The target is a bacterial response regulatory domain-containing protein.

Target sequence: MKVLLIDDDKAVNFFNQHVVIKHNSFEHIKTVQSGQEGLTFLSKVELGEATKPDLIFLDINMPAMNGWEFLDEYEKMCPDFRKDIKVIILSSSSNPEHVNKTIQNYKVIDFINKPLSFDILDNVLKVYNNVLSTSTQNNPLV

Starting nanobody binder, numbered sequentially along its chain: QVQLVESGGGLVQAEGSLRLSCLVSGDVGPFYSLGWYRQAPGKQREFVARIGALGSIYYADSVRGRFTISKDNSKKTLYLQMGSLQPEDTAVYYCRLDSEGDYWGQGTQVTVSS

All structures and binding outcomes here are computational predictions, and none has been measured.

## Mutant 1: position 52

Q: What does Gly52Arg, in the binder's CDR2, do to the starting design?

A: The mutant scores above it and becomes the reference, the design on which further edits are made. Glycine only grazes the target's Ile109 and Asp110, whereas arginine packs against Ile103 and Asp110. The pose shifts: the binder's Ser56 and Tyr58 gain contacts, while its Arg50 and Ala53 lose some. A long, positive side chain probably suits this spot because it can reach the helix while lying beside an acidic loop residue.

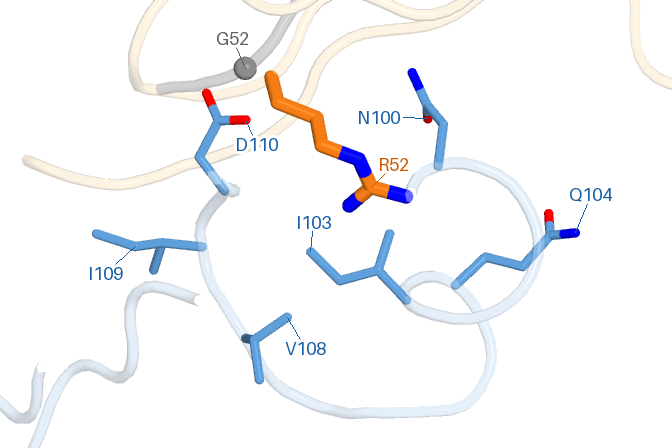
Gly52Arg near the target's Ile103, Ile109 and Asp110, with the old side chain in gray, the new one in orange and target residues in blue. Only one of the repeated predictions is pictured each time, with dashes for its possible hydrogen bonds; a bond that most other predictions lack is treated as absent in the text.

## Mutant 2: position 58

Q: How does Tyr58Phe, also in CDR2, compare?

A: It scores about level with the reference and is not kept. Tyrosine rests on the target's Glu97 and Asn100, and in a shifted pose phenylalanine rests on Asn100 and Lys101. Either ring can lie against this surface, which suggests that the tyrosine hydroxyl adds little.

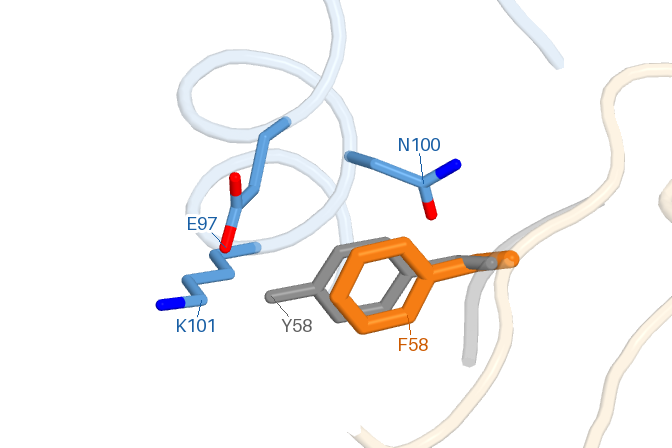
Tyr58Phe beside the target's Glu97, Asn100 and Lys101.

## Mutant 3: position 53

Q: What comes of Ala53Val, in the same loop?

A: This mutant scores below the reference, so alanine stays. Alanine just brushes the target's Ile109, Asp110 and Val127, while valine packs on Val127 and Val131. But the pose moves, and despite new contacts from the binder's Arg50 and Arg52, its Pro30 leaves the target's Tyr128 and its Phe31 leaves Met1 and Lys86. The extra bulk seems to buy local packing at the expense of CDR1.

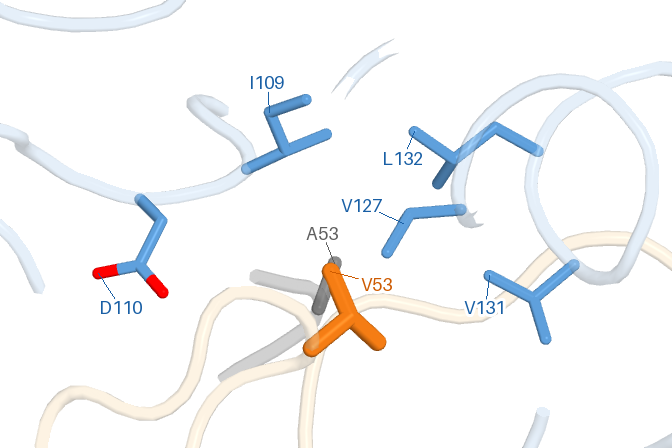
Ala53Val with the target's Ile109, Asp110, Val127 and Val131.

## Mutant 4: positions 30 and 54

Q: How does the binder fare with Pro30Ile+Leu54Arg?

A: It scores far below the reference, and both edits are dropped. In the reference, Pro30 of CDR1 lies on the target's Tyr128 and Val131. Leu54 of CDR2 nestles against the target's Ile88, Asp110, Val124 and Val127, and its backbone hydrogen-bonds to Asp110. The mutant has no reliably predicted pose. Putting a charge into that largely hydrophobic pocket is a plausible cause, but the two edits cannot be separated here.

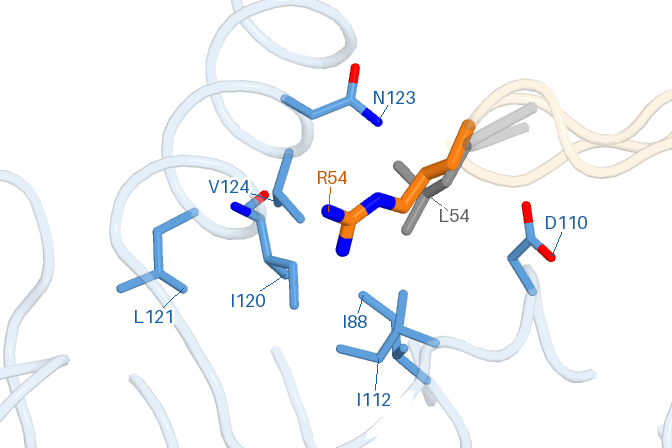
Leu54Arg, overlaid on the reference pose, near the target's Ile88, Asp110 and Val124.

## Mutant 5: positions 29 and 58

Q: What happens with Gly29Val+Tyr58Lys?

A: The pair scores below the reference and is set aside. Gly29 in CDR1 skims the target's Val131, and valine finds no lasting contact. Lys58 only grazes the target's Lys101 and Gln104, giving up the ring's packing on Glu97 and Asn100. As the pose shifts, the binder's Phe31 trades Met1, Lys86 and Ile109 on the target for Val131. Either edit could be responsible.

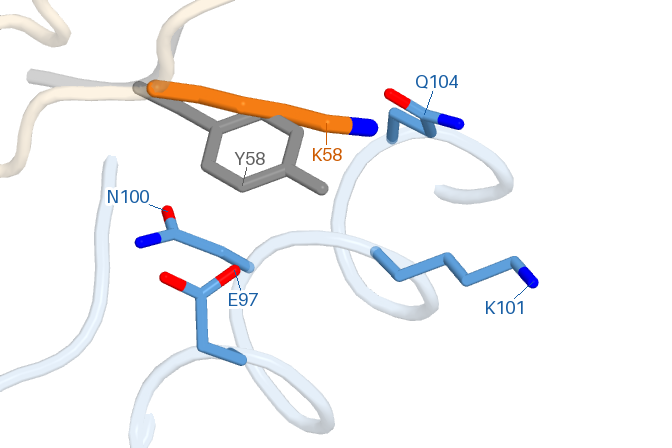
Tyr58Lys alongside the target's Glu97, Asn100, Lys101 and Gln104.

## Mutant 6: position 54

Q: What is the effect of Leu54Thr?

A: The mutant scores far below the reference and is discarded. No dependable pose emerges, so there are no new contacts to inspect. Threonine is shorter, polar and branched next to the backbone, and it probably cannot fill the space leucine occupies among the target's Ile88, Val124 and Val127.

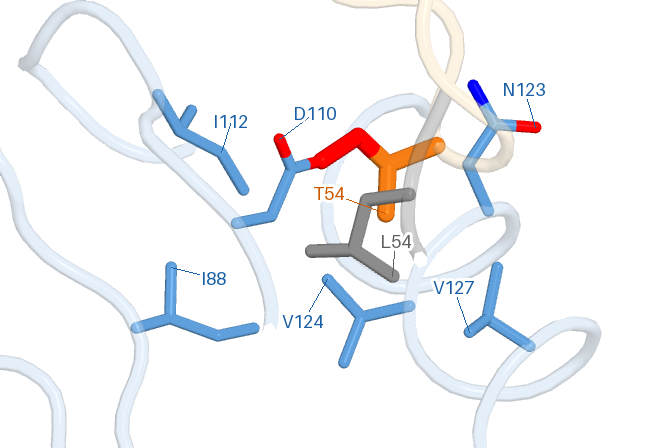
Leu54Thr among the target's Ile88, Asp110, Val124 and Val127.

## Mutant 7: position 54

Q: And Leu54Ile?

A: It too scores far below the reference, and leucine remains. The model cannot place this binder with confidence either. Isoleucine matches leucine in size and is similarly hydrophobic, but it branches one carbon nearer the backbone. Shape therefore appears to matter as well, whether for fitting the pocket or for letting the loop's backbone meet the target's Asp110.

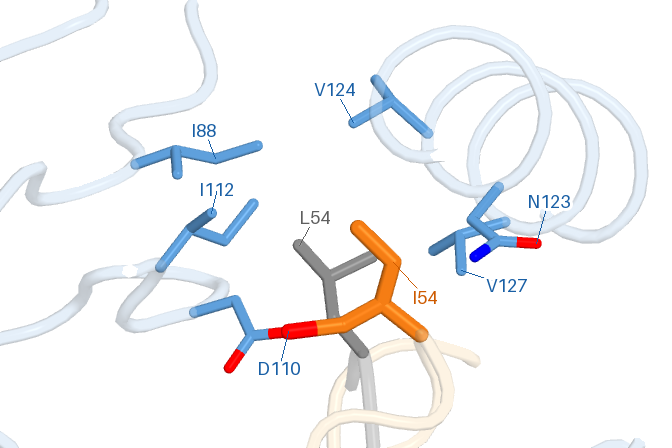
Leu54Ile with the target's Ile88, Ile112, Val124 and Val127.

## Mutant 8: position 56

Q: Where does Ser56Arg, in CDR2, leave the design?

A: It scores far below the reference and is not carried forward. Serine hydrogen-bonds to the target's Asp110 through both backbone and side chain, and packs on Phe111. Arginine keeps only the Phe111 contact, forming no salt bridge despite the acid nearby. The binder's Gly55 also loses its backbone bond to Asp110, and its Leu54 comes off the target's Ile88. A small hydroxyl seems to hold this loop in a way that arginine cannot.

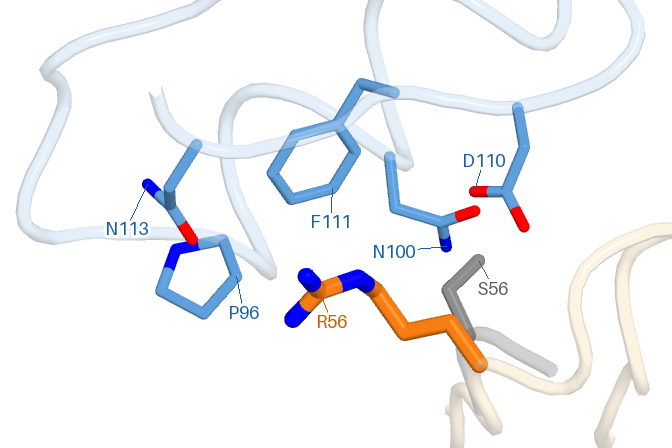
Ser56Arg near the target's Asn100, Asp110 and Phe111.

## Mutant 9: position 56

Q: What about Ser56Val?

A: Valine scores far below the reference as well, so serine is retained. The mutant's placement on the target is too uncertain to read. Valine is compact but has no hydroxyl to offer the target's Asp110, and the loss of that hydrogen bond is a likely explanation.

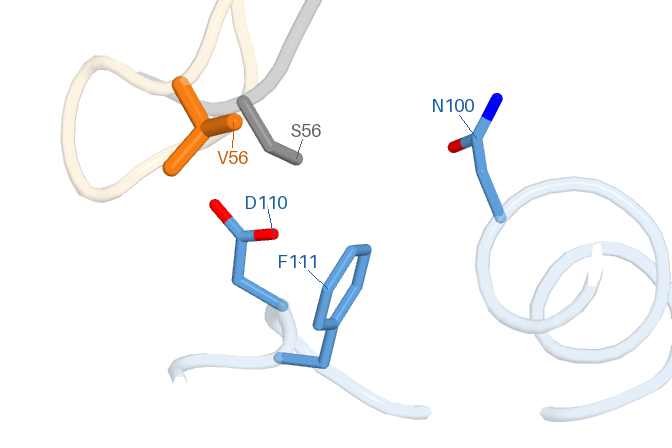
Ser56Val next to the target's Asp110 and Phe111.

## Mutant 10: positions 32 and 100

Q: How does Tyr32Phe+Glu100Asp, spanning CDR1 and CDR3, turn out?

A: This mutant scores above the reference and replaces it, carrying both edits forward. Neither ring at position 32 touches the target consistently. The binder's Glu100 forms a salt bridge with the target's Lys86 but also sits near the like charge of Asp84. The shorter aspartate keeps the bridge without that close approach. Reduced repulsion may explain the gain, though neither edit is tested alone.

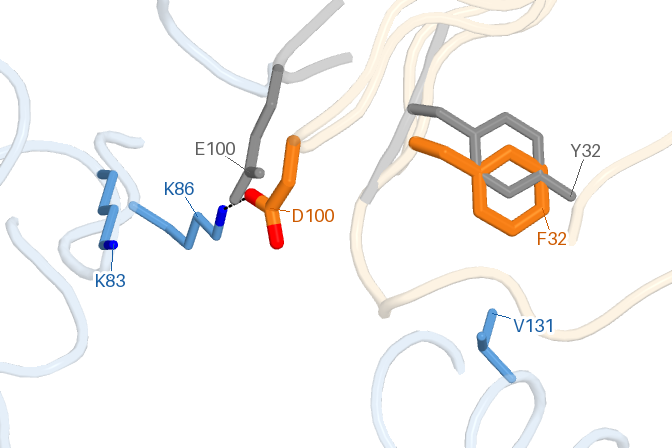
Tyr32Phe+Glu100Asp with the target's Lys83, Lys86 and Val131.

## Mutant 11: positions 33 and 56

Q: What does Ser33Phe+Ser56Asp do?

A: It scores far below the reference, and neither edit is kept. Ser33 in CDR1 has no regular target contact, while Ser56 bonds to the target's Asp110. The mutant yields no trustworthy pose. Aspartate would put one negative charge against another, but the bulky Phe33 could also disturb the binder's own loops.

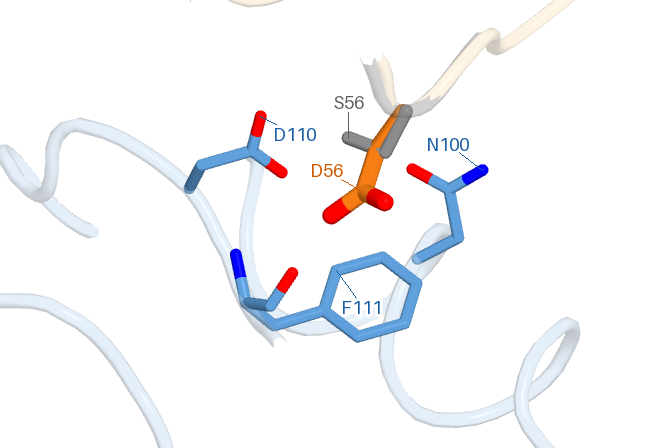
Ser56Asp, superimposed on the reference pose, beside the target's Asn100, Asp110 and Phe111.

## Mutant 12: positions 58 and 100

Q: What is the result of Tyr58Gly+Asp100Phe?

A: The combination scores below the reference and is left behind. The binder's Tyr58 now packs on the target's Asn100 and Lys101, whereas glycine hardly reaches Asn100. In the binder's CDR3, Phe100 gives up the salt bridge to the target's Lys86 and finds no stable partner. A new bridge from the binder's Asp61 to the target's Lys101 apparently does not compensate, and how much each edit costs is unknown.

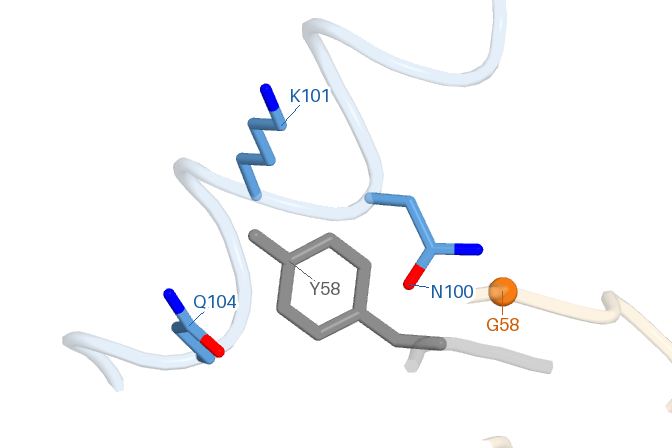
Tyr58Gly facing the target's Asn100, Lys101 and Gln104.

## Mutant 13: position 27

Q: How does Asp27Asn, in CDR1, perform?

A: It scores about the same as the reference, which stays in place. Neither side chain makes a persistent contact with the target, so removing the charge probably changes little at the interface.

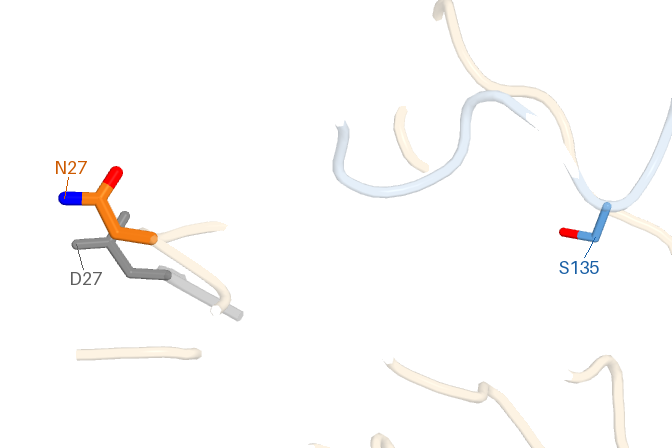
Asp27Asn with the target's Ser135.

## Mutant 14: positions 33 and 54

Q: What follows from Ser33Phe+Leu54Glu?

A: The mutant scores far below the reference and goes no further. No convincing pose is found. Glutamate would bring a negative charge into leucine's hydrophobic pocket, right beside the target's Asp110. That looks unfavorable, but Ser33Phe is present here as in mutant 11, so its share remains unresolved.

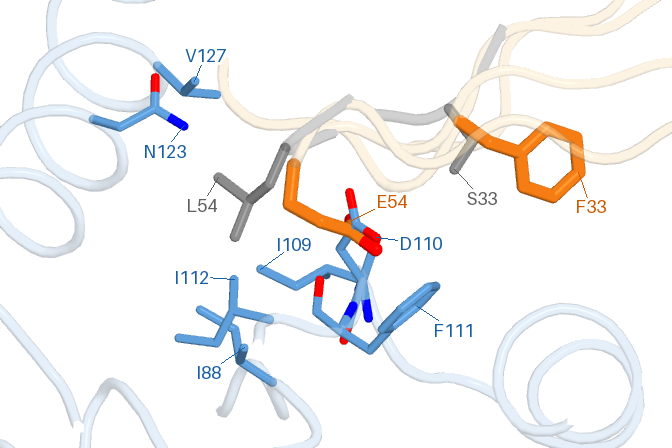
Ser33Phe+Leu54Glu, laid onto the reference pose, with the target's Ile88, Asp110 and Val127.

## Mutant 15: position 56

Q: How does Ser56Thr compare?

A: Threonine scores above the reference, and this mutant takes its place. It preserves both of serine's hydrogen bonds to the target's Asp110 and the contact with Phe111, and it adds packing on Asp110. The binder's Arg52 also gains hydrogen bonds to the target's Gln104 and the backbone of Asn100. Valine has nearly the same shape yet scores far below serine, so the hydroxyl appears to be the key feature, with the extra methyl tightening the fit.

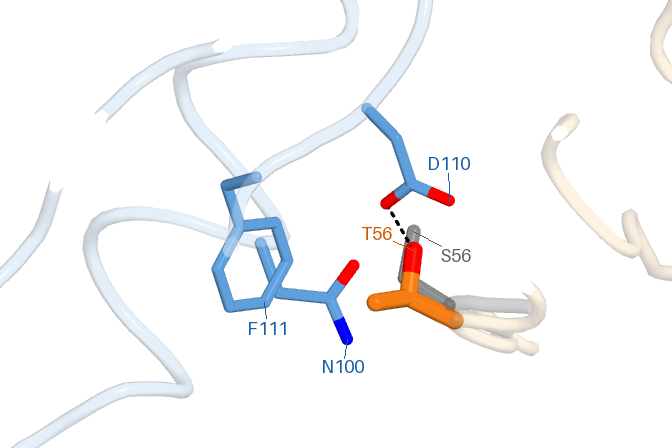
Ser56Thr beside the target's Asn100, Asp110 and Phe111.

## Mutant 16: position 54

Q: What does Leu54Arg do on its own?

A: It scores far below the reference, so leucine is kept. Leucine's packing on the target's Ile88, Asp110, Val124 and Val127 gives way to a pose too uncertain to interpret. A long, charged side chain probably suits this pocket poorly. The edit could by itself account for mutant 4, which leaves the effect of Pro30Ile unknown.

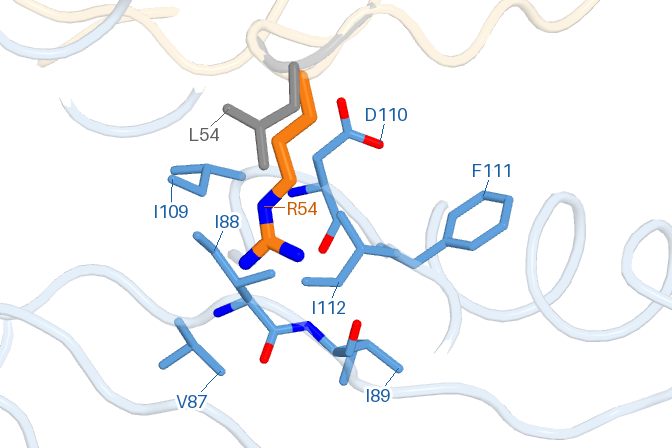
Leu54Arg, overlaid on the reference pose, near the target's Ile88, Asp110 and Ile112.

## Mutant 17: position 27

Q: How does Asp27Asn fare on the reference that carries Thr56?

A: Again it scores roughly even with the reference and is not adopted. Aspartate now brushes the target's Leu132 and Ser133, and asparagine brushes those and Thr134. Such light contacts at the edge of the interface seem indifferent to this charge.

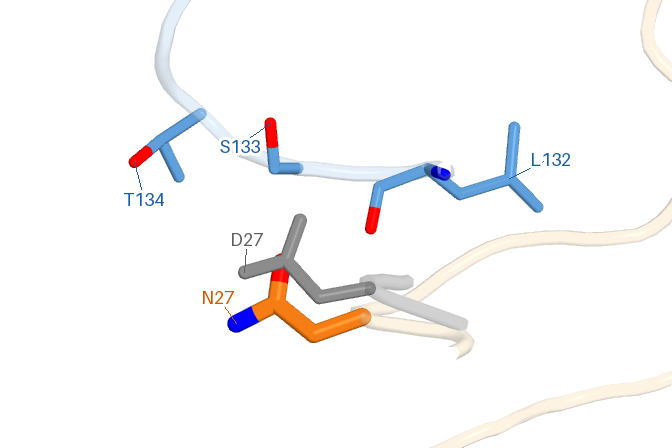
Asp27Asn by the target's Leu132, Ser133 and Thr134.

## The overall best design

Mutant 15 is the best design, carrying Tyr32Phe+Gly52Arg+Ser56Thr+Glu100Asp. It scores far above the starting nanobody, and its interface is predicted with confidence.

Final sequence: QVQLVESGGGLVQAEGSLRLSCLVSGDVGPFFSLGWYRQAPGKQREFVARIRALGTIYYADSVRGRFTISKDNSKKTLYLQMGSLQPEDTAVYYCRLDSDGDYWGQGTQVTVSS

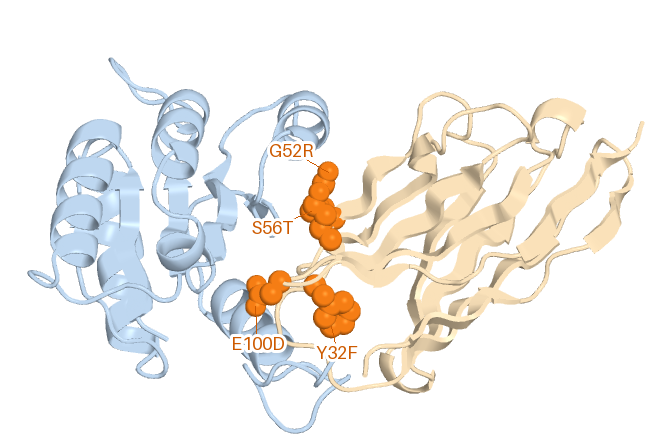
The whole final complex, with the target in pale blue, the binder in pale orange and the side chains that differ from the start as orange spheres.

## What this target wants from a binder

The predictions favor an interface built around CDR2 and the target's Asp110, which takes backbone hydrogen bonds from binder positions 54, 55 and 56. Position 54 calls for leucine against the target's Ile88, Val124 and Val127. Position 56 needs a small hydroxyl side chain, with threonine preferred to serine. At position 52, arginine packs on the target's Ile103 and Asp110 and hydrogen-bonds to Asn100 and Gln104.

Around this core, the models favor a small residue at binder position 53 and an aromatic ring at 58, lying along the target's Asn100 helix. The binder's Pro30 and Phe31 cover the target's Tyr128, with Phe31 also reaching Met1, Lys86, Ile109, Val124 and Val127. A short acid at binder position 100 pairs with the target's Lys86. Evidence for that acid, and against removing the ring at 58, comes only from paired edits.

The predictions argue against charged or beta-branched residues at binder position 54, losing the hydroxyl at 56, and added bulk at 53 that pulls CDR1 out of place. Swapping aspartate for asparagine at 27, or tyrosine for phenylalanine at 58, is expected to make little difference to binding.